# Minibinder variants against an Actinomycetes HTH arsR-type domain-containing protein

Target sequence: MTMIPVVDNAPFEVADGHAALFHALSEPTRLALLQHLSTGEHRVRGLVEHMHLAQSTVSKHLACLRDCGLVTVRTEGRASWFALADPARLTDLLETAETLLAASGASLSLKAHCDHAELEEGEL

Starting binder: SIYEEIRSLSLSEIRARYRRDRAFLRAVDAGEPSAAGPSEAEIARLRHMASYMLFTLLNNGVRFTPND

The two are predicted to dock like this:
Amino acid sequence: MTMIPVVDNAPFEVADGHAALFHALSEPTRLALLQHLSTGEHRVRGLVEHMHLAQSTVSKHLACLRDCGLVTVRTEGRASWFALADPARLTDLLETAETLLAASGASLSLKAHCDHAELEEGEL
Amino acid sequence: SIYEEIRSLSLSEIRARYRRDRAFLRAVDAGEPSAAGPSEAEIARLRHMASYMLFTLLNNGVRFTPND
Repeated sequence: MTMIPVVDNAPFEVADGHAALFHALSEPTRLALLQHLSTGEHRVRGLVEHMHLAQSTVSKHLACLRDCGLVTVRTEGRASWFALADPARLTDLLETAETLLAASGASLSLKAHCDHAELEEGEL
Repeated sequence: SIYEEIRSLSLSEIRARYRRDRAFLRAVDAGEPSAAGPSEAEIARLRHMASYMLFTLLNNGVRFTPND
């Protein structure tokens, strides 16, 4: 009787990475930051000016995007420059997600999703 | 800039341009003979432009597929 080898914790690490990635992409503010970065490198100050948010808020979002590998940062003097890590792969991911949504016929939006949750609670 | 040009297009025009550019980029990725075309730098710019157009379409709720 051969024992089935215990798989390393790699599946849990992969699952954590996928969760972090999709969490990063679930926030409209972070999607807007990614769109701005699609035009090239930006300093945090430049992104703050575009977003009309506090710098600490923008920095938190950028840290989230960096930690899951969606953006890179390089330091030049006192400035931190952010860029898309892989525009081609990001485009592929989001396009595939759209393919899934189109095939399912789903018409879910963030606003409709929130209203649906409230409707379920309010009984209709 | 080219991104300013894209901002002046209708969503329908952006979708059509996105599909054309993505089809070309897929041909580049597949190694089809497009070496007489754009330089590596031009291809990198097209990848960024494609990302920009995709986000514009998504942020405006435009539903699409790569082949539609």

All structures and binding effects described here are computed predictions, not measurements.

## Helix 2, the hydrophobic patch and the C-terminal loop

The first candidate makes the change R22->D in binder helix 2, and predicted affinity decreases. R22 rests against target T91 and forms salt bridges with target D92 and E95. The variant cannot be placed reliably on the target, but an aspartate would probably be repelled by these acidic residues. The starting binder remains the working design.

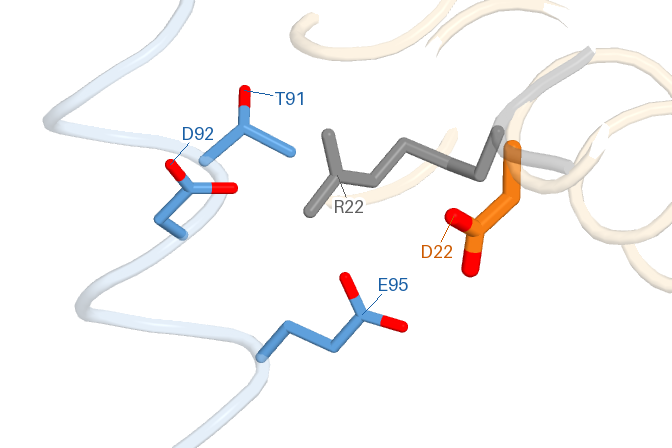
R22->D overlaid on the earlier pose near target T91, D92 and E95, with the old side chain gray, the new one orange and target residues blue. Each close-up shows one of several predicted models, with close polar atoms joined by dashes; the discussion ignores those that don't recur across predictions.

F55->Y, in binder helix 3, gives a poorer predicted binder. F55 sits among target L31, L34, Q35, L90 and L94, a mostly hydrophobic patch. The variant's pose is uncertain, though burying a hydroxyl among leucines is a plausible cost. F55 stays.

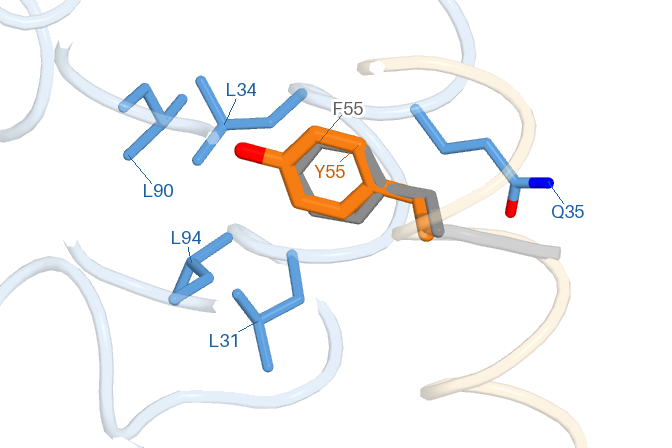
F55->Y with target L31, L34, Q35, L90 and L94.

With R63->L in the binder's C-terminal loop, predicted affinity is lower. R63 lies against target E98 and A102, forms a salt bridge with E98 and hydrogen bonds to the backbone of target A106. No dependable pose emerges for the variant. Leucine can make neither polar interaction, which may explain the loss.

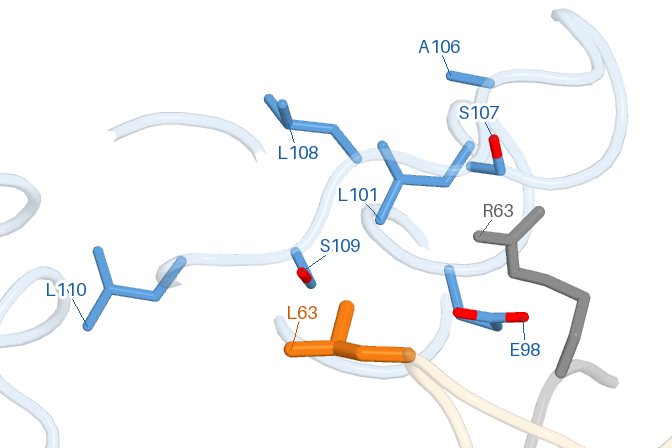
R63->L overlaid on the earlier pose near target E98, L101 and A106.

P66->A, farther along that loop, leaves predicted affinity about the same. P66 only grazes target T99, and alanine makes no lasting contact. Nearby, binder F64 gains contact with target L94 and binder T65 with target E98, while the hydrogen bond from the F64 backbone to E98 disappears. These shifts may offset one another, and the change is not carried forward.

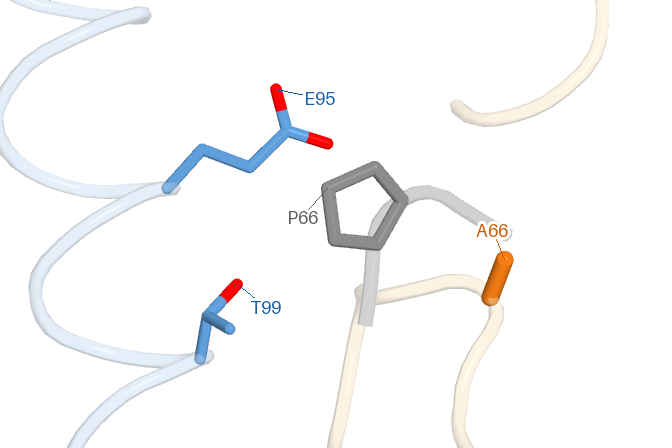
P66->A with target E95 and T99.

In binder helix 2, Y18->L brings a predicted loss. Y18 lies against target T91 and E95 and hydrogen bonds to E95. The model leaves the variant's placement unresolved, but leucine lacks both the ring and the hydroxyl, so it probably suits this polar surface less well.

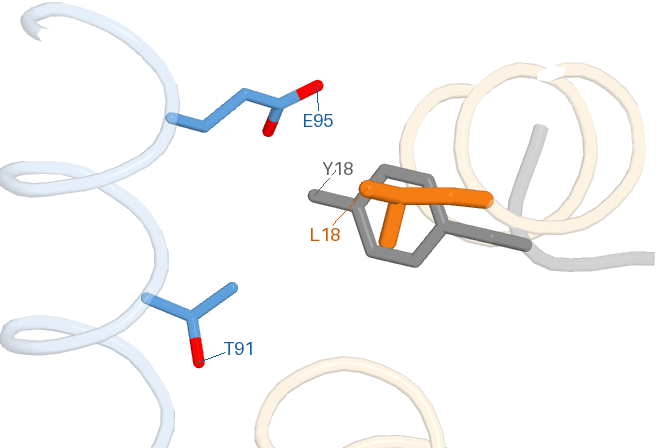
Y18->L with target T91 and E95.

## Helix 3 and the contacts that flank it

Y52->A, in binder helix 3, brings a predicted gain. The tyrosine contacts target Q35, S38 and T39, whereas alanine touches only S38. Binder F55 gains contact with S38 and leaves target L31, binder Y3 leaves T39, and binder T56 loses its hydrogen bond to Q35.

The contacts alone do not explain the gain. One possibility is that the bulky ring keeps helix 3 from settling comfortably against the target. This candidate becomes the working design.

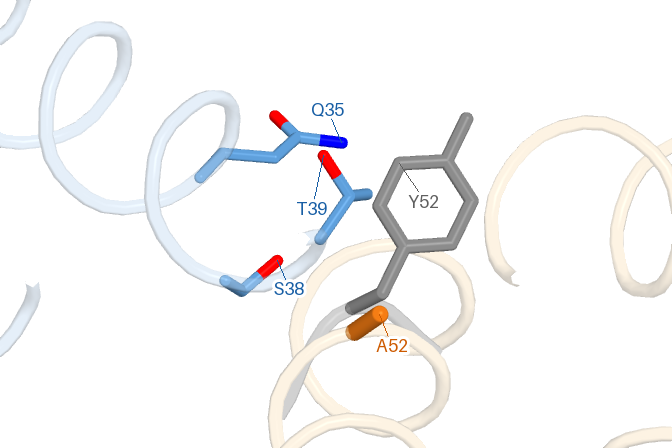
Y52->A with target Q35, S38 and T39.

The predicted effect of Y18->W, in binder helix 2, is strongly negative. The variant has no reliable pose to compare with tyrosine's contacts at target T91 and E95. Since both leucine and a larger aromatic fare worse, this position seems to depend on tyrosine's particular shape and its hydrogen bond to E95.

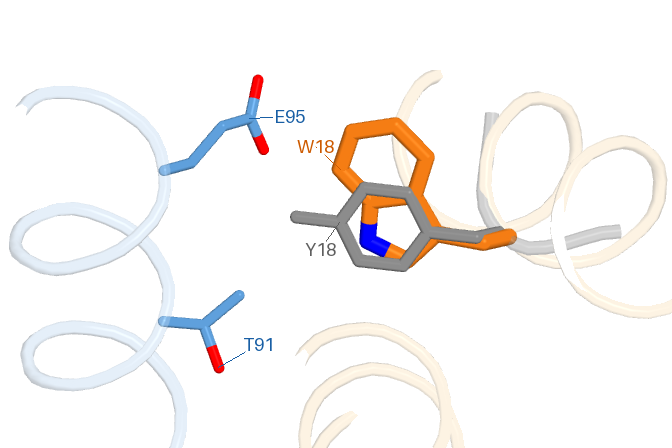
Y18->W overlaid on the earlier pose near target T91 and E95.

Predicted affinity decreases sharply with L58->H in binder helix 3. L58 leans on target E98, and where histidine would sit is unclear. A glutamate has a nonpolar stretch of carbons below its charged tip, and leucine may fit against that stretch better than a rigid polar ring can.

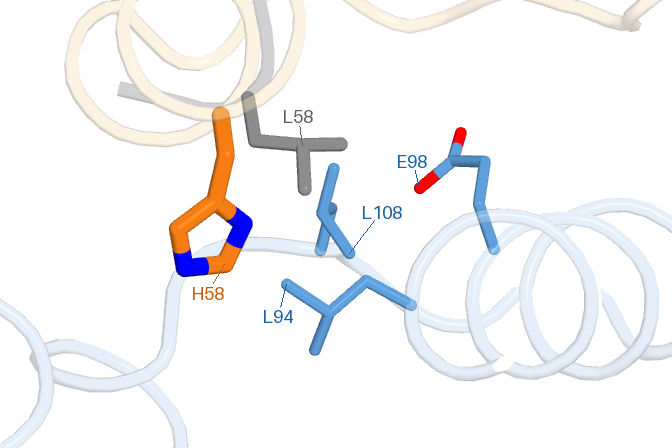
L58->H with target L94, E98 and L108.

The candidate with F64->K in the binder's loop is a much poorer predicted binder. F64 rests on target E98 and hydrogen bonds to it through its own backbone. Lysine could in principle pair with glutamate, yet no convincing complex is modelled. The ring's broad packing surface probably matters more here than a complementary charge.

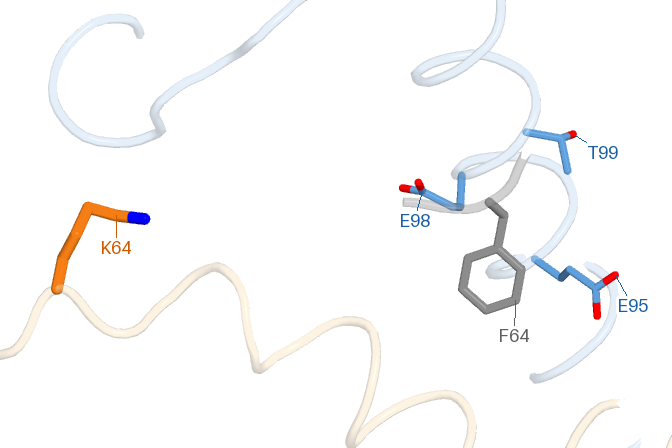
F64->K overlaid on the earlier pose near target E95, E98 and T99.

Back in binder helix 3, L58->N causes a large predicted loss. It replaces the leucine lying against target E98 and leaves the pose in doubt. Asparagine is close to leucine in size but is polar and less suited to a helix. Together with the histidine result, this suggests a need for nonpolar packing at position 58.

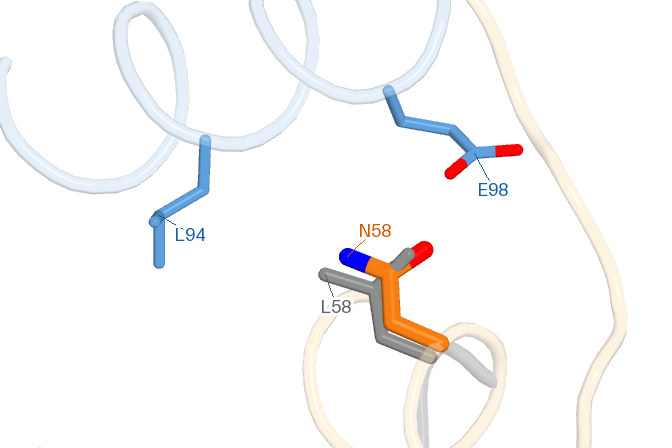
L58->N overlaid on the earlier pose near target L94 and E98.

With H48->F, earlier in the same helix, predicted affinity is much lower. In the working design, H48 touches target P87 and hydrogen bonds to the backbone of target S38. The variant's contacts cannot be assigned with confidence. Phenylalanine keeps a ring but is larger and cannot make that bond, and either difference could be responsible.

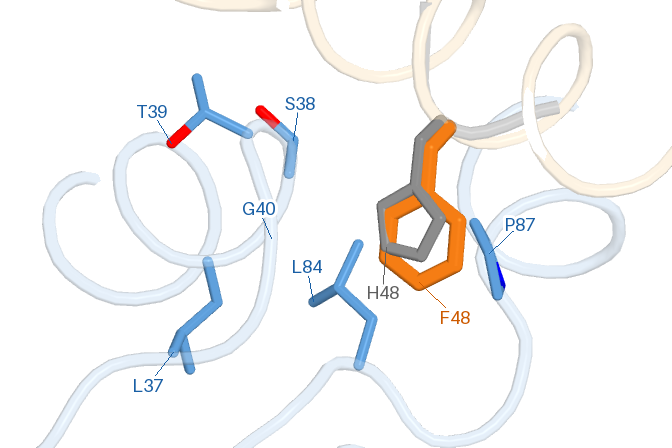
H48->F with target L37, S38, T39, G40, L84 and P87.

## The surface around target S38 and L94

F55->L in binder helix 3 has a negative predicted effect. F55 now contacts target L34, Q35, S38, L90 and L94. Leucine keeps L34, Q35 and L94 but loses S38 and L90. Elsewhere, binder Y3 returns to target T39, binder T56 regains its hydrogen bond to Q35, and binder N59 bonds to the backbone of target L31. These additions apparently do not make up for filling the patch less completely, and F55 is kept.

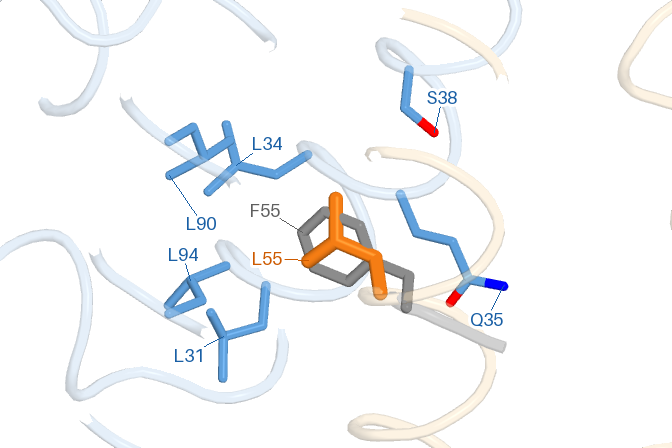
F55->L with target L31, L34, Q35, S38, L90 and L94.

At the same position, F55->Q gives a large predicted loss. No trustworthy pose is obtained. Glutamine would bring a flexible polar amide to target L34, L90 and L94, where it would probably shed water without finding enough hydrogen bond partners in return.

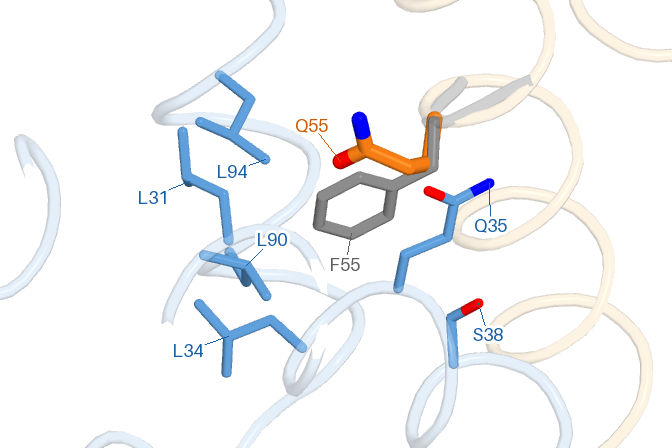
F55->Q overlaid on the earlier pose near target L34, Q35, S38, L90 and L94.

F55->H makes a far poorer predicted binder. Histidine offers a flat ring in place of the one covering the target's leucines, but it is smaller and polar, and its placement is unsettled. Aromatic character alone appears insufficient for this patch.

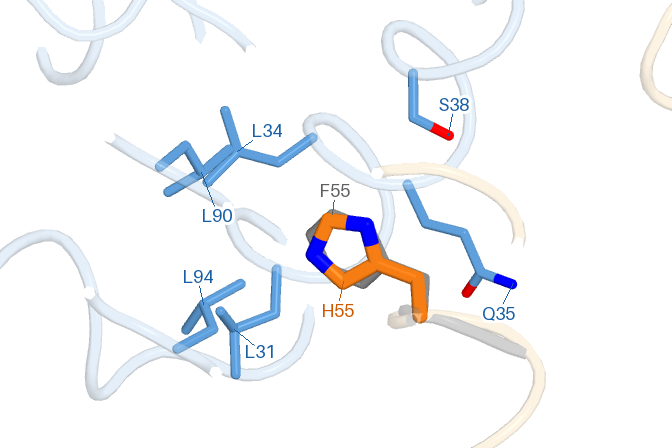
F55->H overlaid on the earlier pose near target L34, Q35, S38, L90 and L94.

With S51->L, one turn away on binder helix 3, predicted affinity increases greatly. Serine only brushes target S38, L84, P87 and T91, whereas leucine sits firmly against S38, P87, L90 and T91. It probably fills a partly empty hollow with nonpolar surface, and leucine also favors a helix more than serine does.

Binder D29 gains a salt bridge with target R89, while binder A52 loses contact with S38 and binder F55 with L90, both now covered by L51. The working design carries Y52->A and S51->L from here.

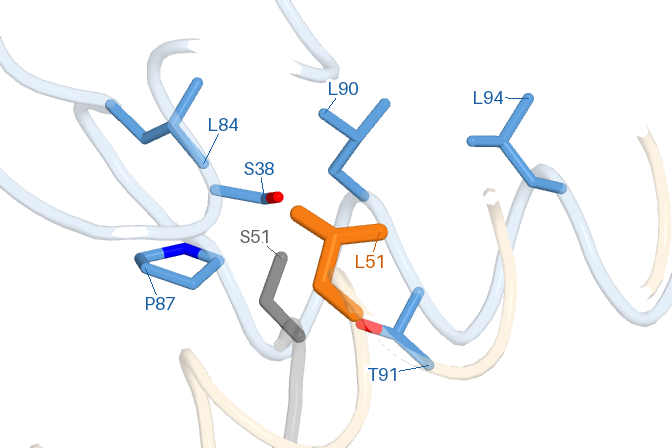
S51->L with target S38, L84, P87, L90, T91 and L94.

## The far end of helix 3 and the adjoining loop

N59->Y in binder helix 3 has a strongly negative predicted effect. N59 hydrogen bonds to target Q35, while tyrosine only skims Q35 and target L31. The binder shifts, and the salt bridge from its D29 to target R89 is lost. The larger side chain seems to disturb the seating of the helix without adding useful packing.

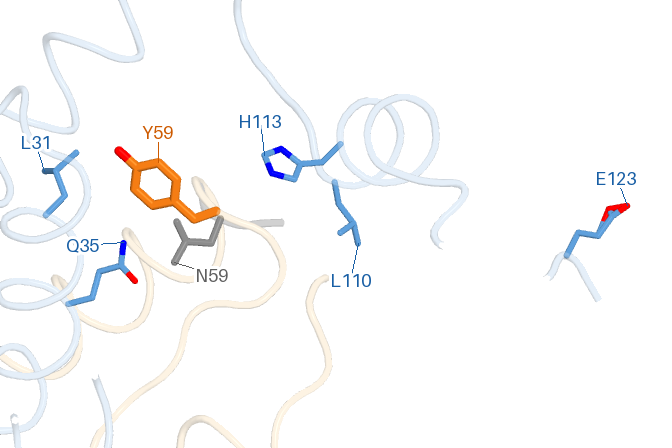
N59->Y with target L31, Q35, L110, H113 and E123.

Predicted affinity decreases with F64->H in the binder's loop. In this working design, F64 lies against target E95 and E98 and keeps its backbone hydrogen bond to E98. Histidine holds no stable contact, the pose moves, and binder D29 again parts from target R89. As with lysine, the result suggests that a hydrophobic ring helps hold the loop against this acidic helix.

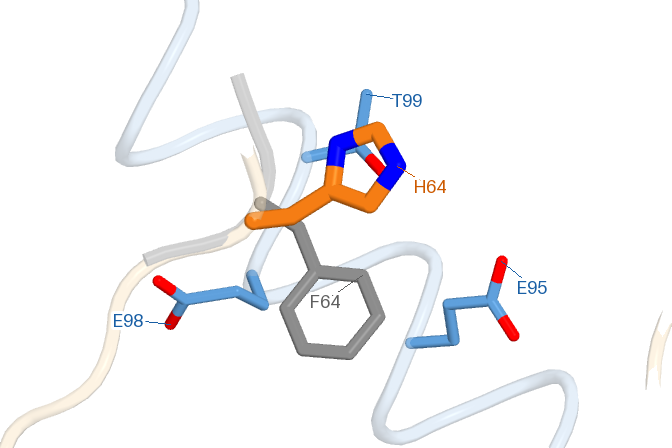
F64->H with target E95, E98 and T99.

For F55->D in binder helix 3, predicted affinity is far lower. The change removes the ring that contacts target L34, Q35, S38 and L94, and the model finds no clear way to seat the variant. A short, charged side chain would likely leave the patch unfilled and be costly to bury.

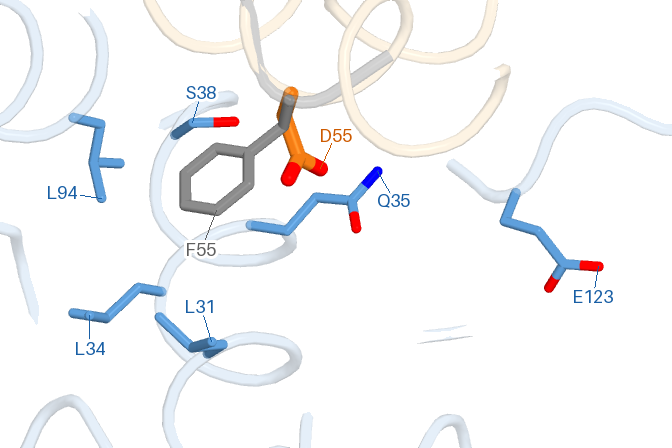
F55->D overlaid on the earlier pose near target L31, L34, Q35, S38 and L94.

V62->K, in the binder's loop, produces a large predicted loss. V62 makes only glancing contact with target E98 and the variant's pose is uncertain, so the contacts do not explain the result. Valine may help shape the loop that presents binder R63 and F64.

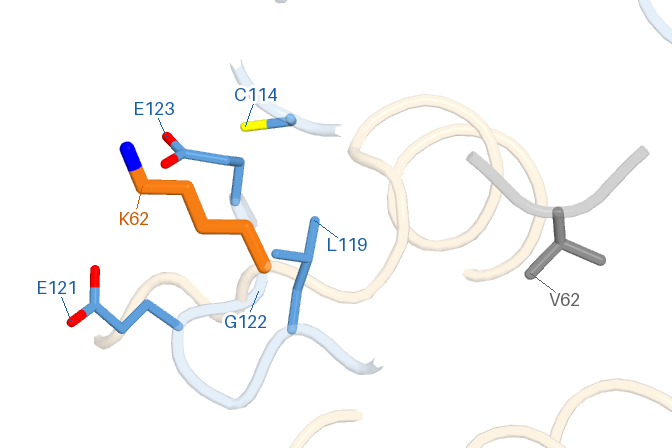
V62->K overlaid on the earlier pose near target C114, L119, E121, G122 and E123.

## The whole interface

The best design in the series combines S51->L and Y52->A. It is a much better predicted binder than the start, and its interface is modelled with confidence.

Final binder: SIYEEIRSLSLSEIRARYRRDRAFLRAVDAGEPSAAGPSEAEIARLRHMALAMLFTLLNNGVRFTPND

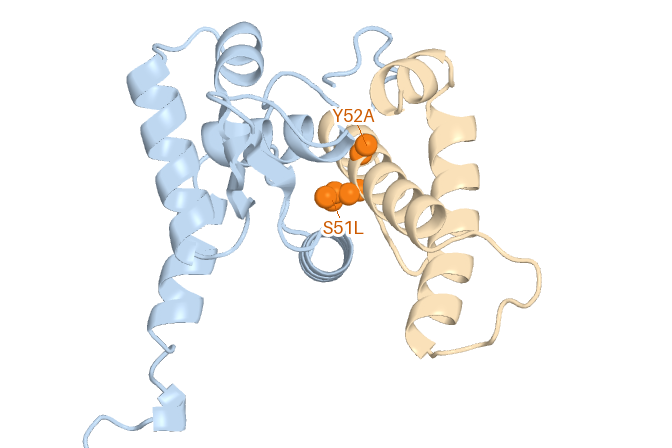
The final complex, with the target pale blue, the binder pale orange and the changed side chains, L51 and A52, as orange spheres.

The predictions favor a hydrophobic face on binder helix 3. L51 fits against target S38, P87, L90 and T91, and F55 covers target L34, Q35, S38 and L94. L58 extends this face to target E98, and L54, which is not varied, contacts target T91, L94 and E95. Phenylalanine outranks every alternative tried at position 55, while neighboring position 52 does better with a small alanine than with tyrosine.

Around that face, the predictions favor specific polar partners: binder Y18 and R22 for the acidic surface at target D92 and E95, H48 for the backbone of target S38, N59 for target Q35, and R63 for target E98. The binder's loop also does best with V62 and F64 retained.

The changes to avoid, by these predictions, are polar or charged replacements at binder positions 55, 58, 62 and 64, an acid at 22, and side chains that give up the polar bonds at 18, 48, 59 or 63, even when they offer a larger ring. Added bulk is favored at position 51, where a small side chain leaves nearby target surface almost untouched.